Substitutions in a minibinder against glycine cleavage system H protein

The target is the glycine cleavage system H protein of a Planctomycetota bacterium: MGRPDGYRYLKTHEWARVEGEFTYIGLSDYAIRHLSDLVFLDLPDVGQDIMQNEPVGEIESVKAVSDLYAPMTGEVVERNDRLIEELETLKKDPWNEGWMLKVRMEKPSEFDNLLDDAAYQRVVDSSE

The starting binder has 79 residues: GMIERAKRFLEEFERRFGEVPEFIRKAVEFLILRARREGMSEEQVRERLRRYLEYFAKHSRSLPEEMVEFLFEWAERLR

Computed backbone of the complex, before any changes:
Amino acid sequence: MGRPDGYRYLKTHEWARVEGEFTYIGLSDYAIRHLSDLVFLDLPDVGQDIMQNEPVGEIESVKAVSDLYAPMTGEVVERNDRLIEELETLKKDPWNEGWMLKVRMEKPSEFDNLLDDAAYQRVVDSSE
Amino acid sequence: GMIERAKRFLEEFERRFGEVPEFIRKAVEFLILRARREGMSEEQVRERLRRYLEYFAKHSRSLPEEMVEFLFEWAERLR
Repeated sequence: MGRPDGYRYLKTHEWARVEGEFTYIGLSDYAIRHLSDLVFLDLPDVGQDIMQNEPVGEIESVKAVSDLYAPMTGEVVERNDRLIEELETLKKDPWNEGWMLKVRMEKPSEFDNLLDDAAYQRVVDSSE
Repeated sequence: GMIERAKRFLEEFERRFGEVPEFIRKAVEFLILRARREGMSEEQVRERLRRYLEYFAKHSRSLPEEMVEFLFEWAERLR
């Protein structure tokens, strides 16, 4: 029903969850629900470095092209290429199957900068 | 123009392979719609189409090699 335990967020709705030295990155159900039909997802290549709060990719719907921002600094070690062919996965399960990037964290303490669930709920609430 | 080239891509793909995978068809058809509605320049359409085709060719996991080759060939023609 609600959002998973332990995830943290950017104000732009990207989420991060930490697993050991890695973080998984995706987009919240709130953001996906507010996009129309999804058309294209442009993500960085494995091996690229990304930096917290900088644009790393794009998600395109029938209404708009939106930047995706990195919630954590690190090196991309895995990209969920299933999504290229199955964007509907994001609508069905944005949290577990809908992960976009797996990143080896260079700055693990950046997780503490991110919004916890309560703080993120306030972002969602103020959007309405 | 580039809208006609995007349409021709879909026609040639379908002629060659008997189908167009839905994720490819959807992206290209939507680009055509956007190009008309928003008045995208020829260069904007060309670059966006090239990006889709190159990205699908490089990163899709289920496409047969022949389709991947077709996508790369078209992406090269759009440079």

The target site combines hydrophobic V39, F40 and I84 with acidic D42, E58 and E60 on strands and E85 on a helix. The binder meets it with its second and third helices and the loop that follows. All structures and effects of substitutions here come from computation, not measurement. Each round modifies the baseline, the best design so far.

Round 1. Does R48Y at least match the baseline? Prediction: No, it falls short. The binder's R48, on the third helix, forms salt bridges with target E58 and E60. Uncharged tyrosine only grazes them, and binder R34 also loses its bridge to E60. Binder R51 gains one there, apparently too little to compensate.

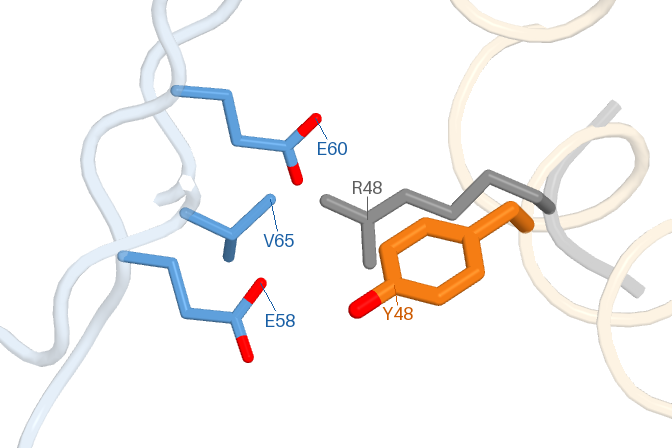
R48Y beside target E58, E60 and V65, with the old side chain gray, the new one orange and target residues blue. Each close-up shows one of several predicted models, with close polar atoms joined by dashes; only those that persist from model to model count as bonds in the text.

Round 2. With S60R, would binding get stronger? Prediction: No, it would weaken sharply. This loop serine lightly brushes target I84 and E85. The variant has no reliable docked structure, so the cause is uncertain, but arginine may be too bulky here.

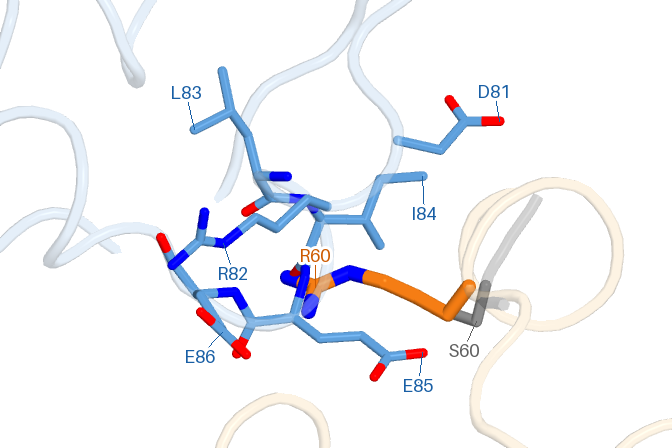
S60R laid onto the baseline pose, near target I84 and E85.

Round 3. Is R34S likely to make the binder stickier? Prediction: No, likely much less sticky. R34 reaches from the second helix to pair with target E60. Short, neutral serine makes no lasting contact, and binder R48 loses its bridge to target E58, suggesting these charge pairs support one another.

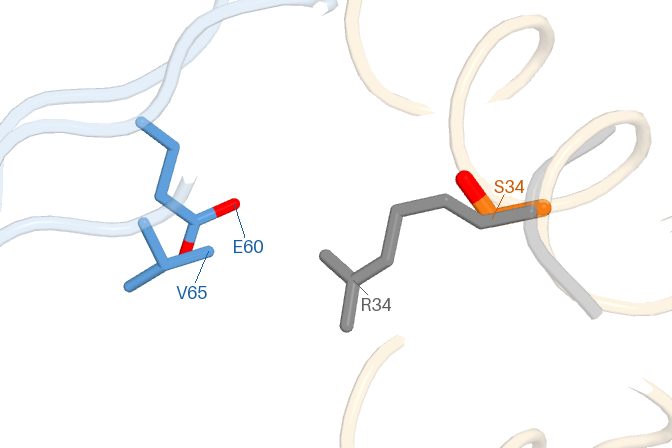
R34S with target E60 and V65.

Round 4. Does R48E/F56Y damage binding? Prediction: It does; binding suffers. On the third helix, E48 replaces the salt bridges with a negative charge close to target E60. Y56 keeps phenylalanine's packing against target F40 but loses I84. Either change could contribute.

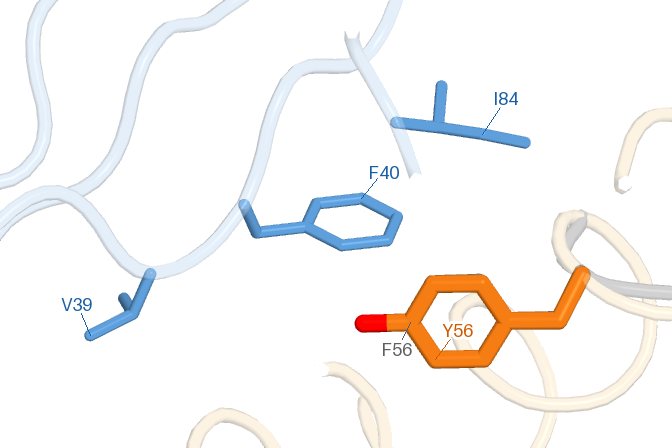
F56Y with target V39, F40 and I84.

Round 5. Does S62Y bind less well than the baseline? Prediction: Yes, less well. This loop serine hydrogen-bonds to target E85 through both backbone and side chain. Tyrosine keeps the backbone bond but trades the other for packing, probably a poor exchange beside a carboxylate.

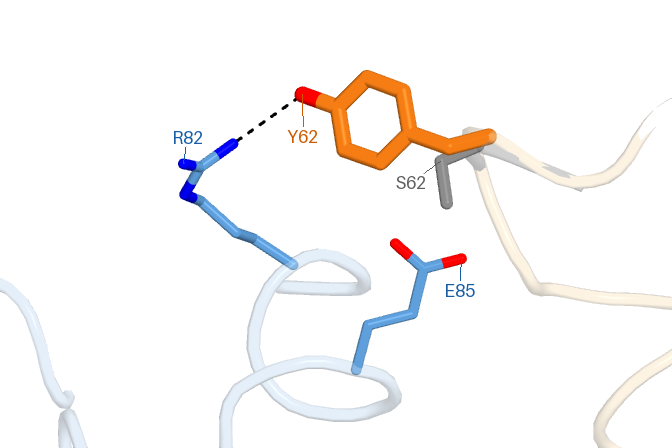
S62Y with target R82 and E85.

Round 6. Is F30D/R61Q/S62N at least as good as the baseline? Prediction: No, it is worse. In the loop, Q61 and N62 preserve the contacts with target D81 and E85. On the second helix, D30 still touches target V39 and V62 but loses S61. A charge against valines may be costly, though this round cannot isolate it.

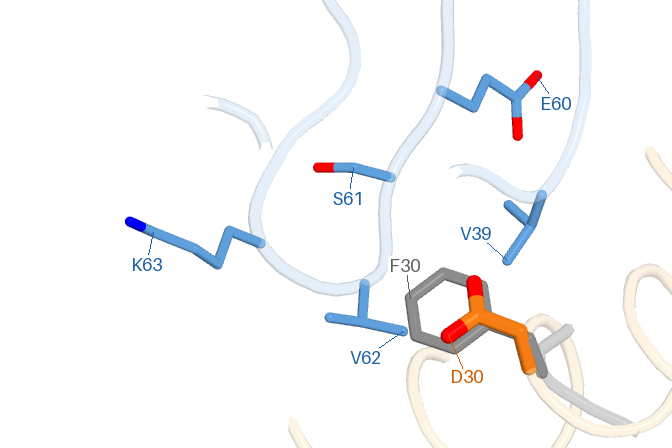
F30D with target V39, S61 and V62.

Round 7. Would F23Y/S60A/R61L strengthen binding? Prediction: Yes, it would get stronger. Y23, on the second helix, rests against target E85 as phenylalanine did. In the loop, A60 now packs against E85, while L61 keeps arginine's contacts with target D81 and E85 and adds R82. A snugger loop may explain the gain, but the credit is shared. All three carry forward.

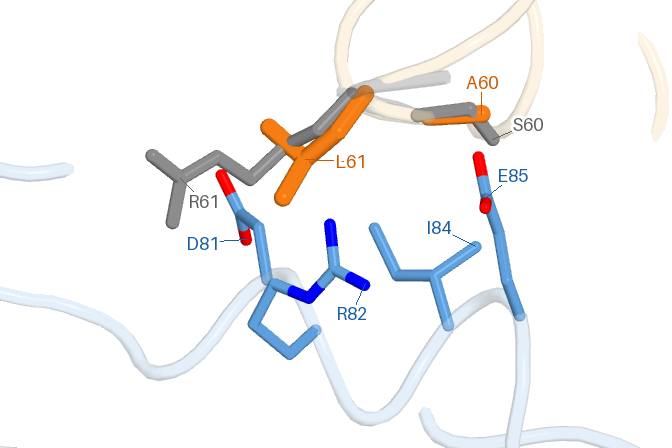
R61L and S60A with target D81, R82, I84 and E85.

Round 8. Is Y23F/Y52K likely to make the binder stickier? Prediction: Yes, likely stickier. The restored F23 touches target I84 as well as E85. On the third helix, K52 still lies against target F40 and turns tyrosine's hydrogen bond to target E60 into a salt bridge. Lysine plausibly suits both neighbors, with its greasy stem and charged tip. The pair joins the baseline.

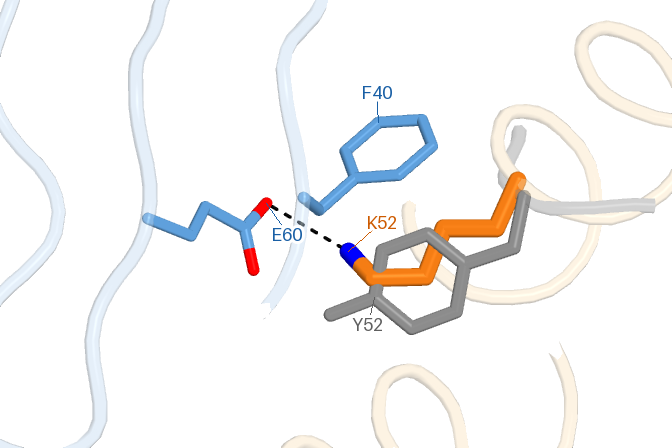
Y52K with target F40 and E60.

Round 9. Does R51N/H59F/S62G harm binding? Prediction: It does, severely. The substitutions remove the side chains that link third-helix R51 to target D42, nearby H59 to target R79, and loop S62 to target E85. The variant cannot be placed confidently, so their separate costs are unknown.

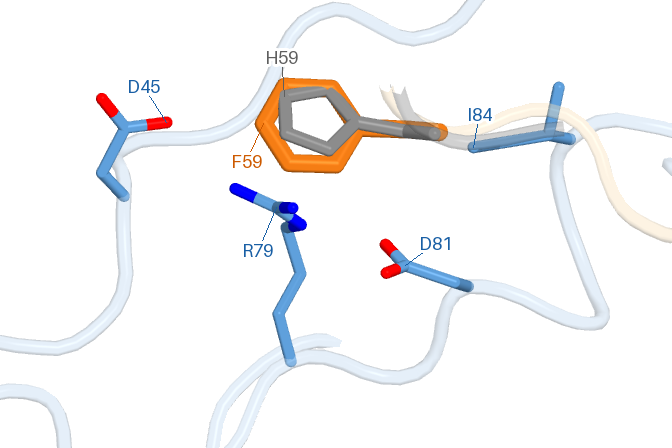
H59F laid onto the baseline pose, with target D45, R79, D81 and I84.

Round 10. Does A27E bind less well than the baseline? Prediction: Yes, far less well. A27 sits on the second helix, just touching target V39 and F40. No dependable pose emerges with glutamate, perhaps because it forces a larger, charged group against a hydrophobic patch.

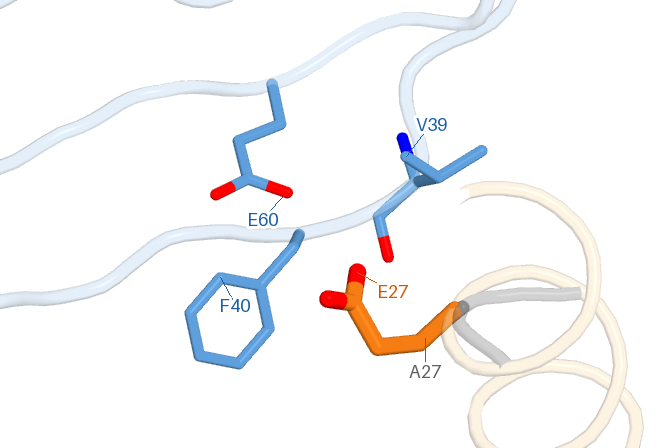
A27E with target V39, F40 and E60.

Round 11. Can H59R/L61E/S62G match the baseline? Prediction: No, it falls far short. The binder gives up histidine's hydrogen bond to target R79, leucine's packing against target D81 and R82, and serine's side-chain bond to target E85. The new pose is uncertain, but R59 near R79 and E61 near D81 could both cause repulsion.

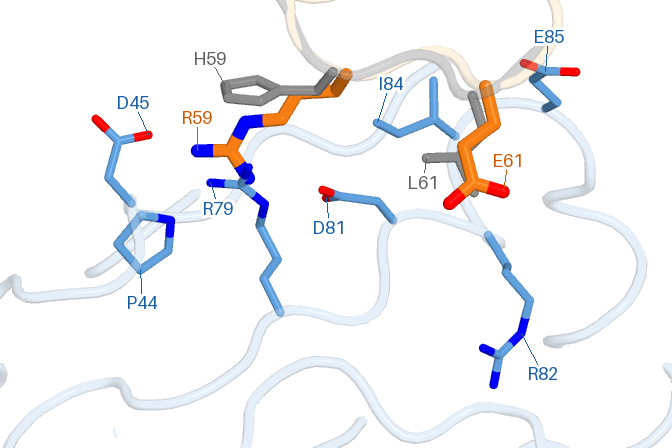
H59R and L61E laid onto the baseline pose, with target R79, D81, R82 and E85.

Round 12. With E47A/K58R/L61K, would binding get stronger? Prediction: No, it would stay about the same. Third-helix positions 47 and 58 make no persistent target contact before or after. K61 loses leucine's packing but keeps the backbone bond to target E85, which may matter more. The baseline stays.

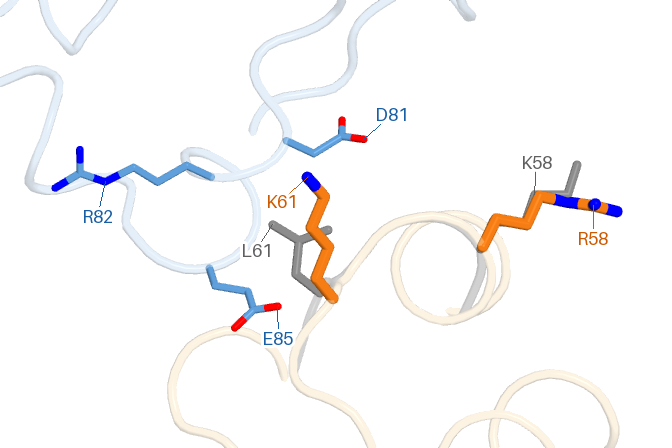
L61K and K58R with target D81, R82 and E85.

Round 13. Is F30A likely to make the binder stickier? Prediction: Yes, likely stickier. Alanine gives up phenylalanine's contact with target V62 but keeps V39, and binder A27 now packs against target F40. Removing the ring may let the second helix settle closer, without the charge that aspartate brought in round 6. F30A carries forward.

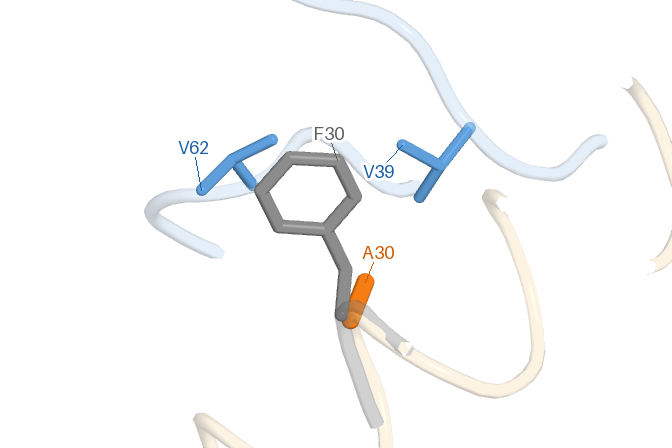
F30A with target V39 and V62.

Round 14. Does R48Y/K52R damage binding? Prediction: It does, heavily. R52 retains lysine's contacts with target F40 and E60, but Y48 loses the bridges to target E58 and E60. Binder A27 and Y55 also lose packing against target F40 and D42, respectively. Round 1 makes R48Y a suspect, without clearing K52R.

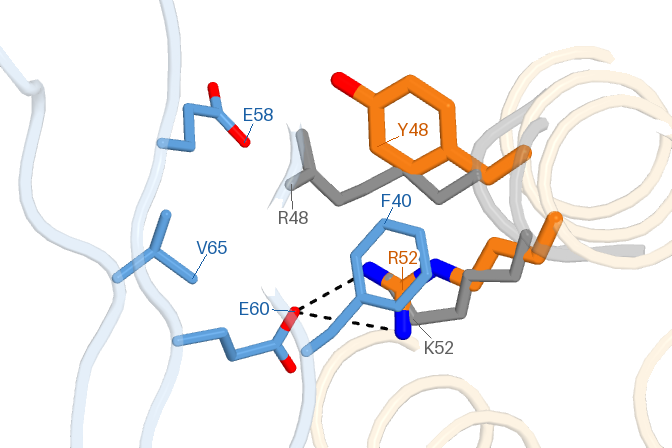
K52R and R48Y with target F40, E58, E60 and V65.

Round 15. Does R37E bind less well than the baseline? Prediction: No, about as well. R37, on the second helix, donates a hydrogen bond to the backbone of target V62. Glutamate makes no lasting contact, so that bond seems dispensable. The baseline keeps R37.

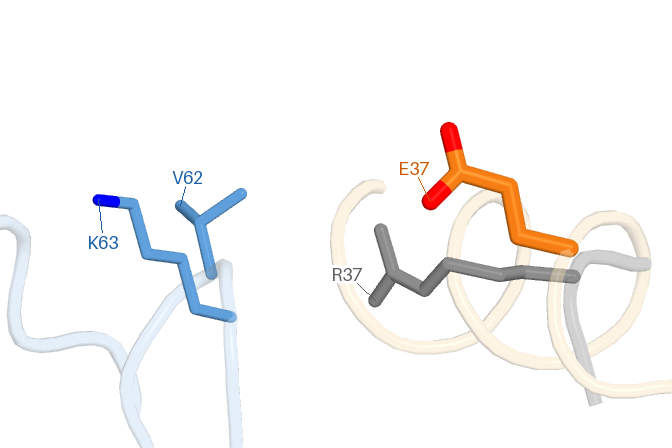
R37E with target V62 and K63.

Round 16. Is R51E/L63A at least as good as the baseline? Prediction: No, it is much worse. Reversing the charge at 51 removes the salt bridge to target D42, while loop position 63 only skims target E85 with either side chain. Binder K26 gains a bridge to target E88, but A27 loses its packing against F40. The charge reversal is the likelier cause, though L63 could help hold the binder's shape.

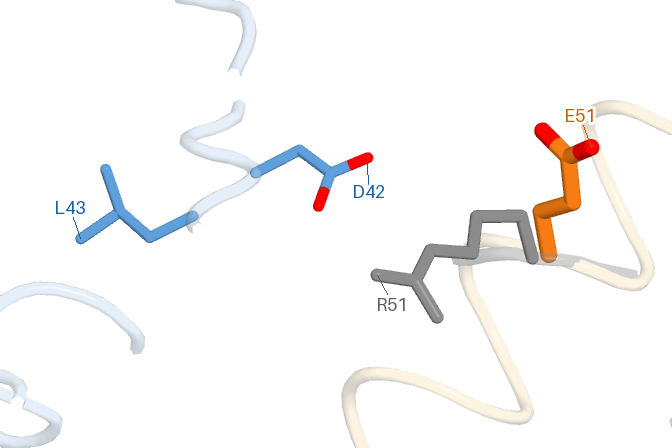
R51E with target D42 and L43.

Round 17. Would H59R strengthen binding? Prediction: No, it would weaken it. Histidine, at the end of the third helix, hydrogen-bonds to target R79. Arginine gains a salt bridge to target D45 and packing against I84, but loses that bond and brings positive charge beside R79, which probably outweighs the gains.

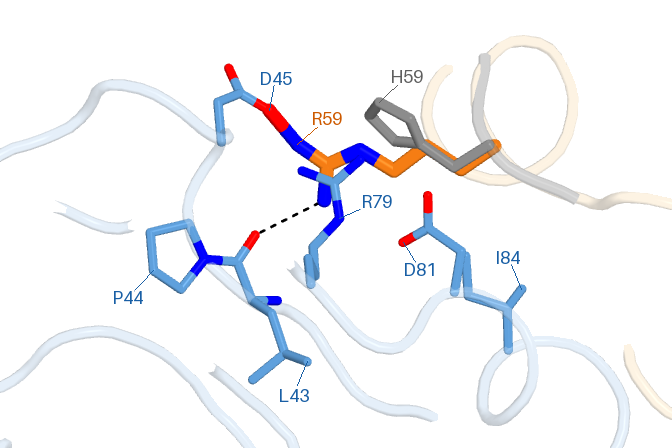
H59R with target D45, R79 and I84.

The best design is the baseline from round 13, carrying F30A/Y52K/S60A/R61L. It has a confidently modelled interface and is predicted to bind far better than the start: GMIERAKRFLEEFERRFGEVPEFIRKAVEALILRARREGMSEEQVRERLRRKLEYFAKHALSLPEEMVEFLFEWAERLR

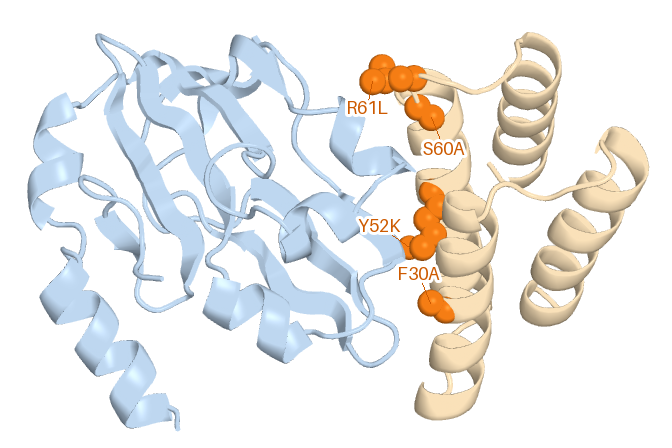
The final complex, with the target pale blue, the binder pale orange and side chains that differ from the start as orange spheres.

The predictions favor positive side chains facing the target's acidic strands: binder R34 and K52 at E60, R48 at E58 and E60, and R51 at D42. Around target V39, F40 and I84, the favored design combines small alanines at 27 and 30 with aromatic F23, Y55 and F56, although the aromatics were never tested singly. Toward the target's R79 and helix, the predictions favor a hydrogen-bonding H59, a small residue at 60, and S62 bonding to E85, with leucine or perhaps lysine at 61. Binder positions 37, 47 and 58 appear tolerant. They argue against removing or reversing the charges at 34, 48 and 51, placing acids against the hydrophobic patch, adding bulk at 60 or 62, and putting arginine beside target R79.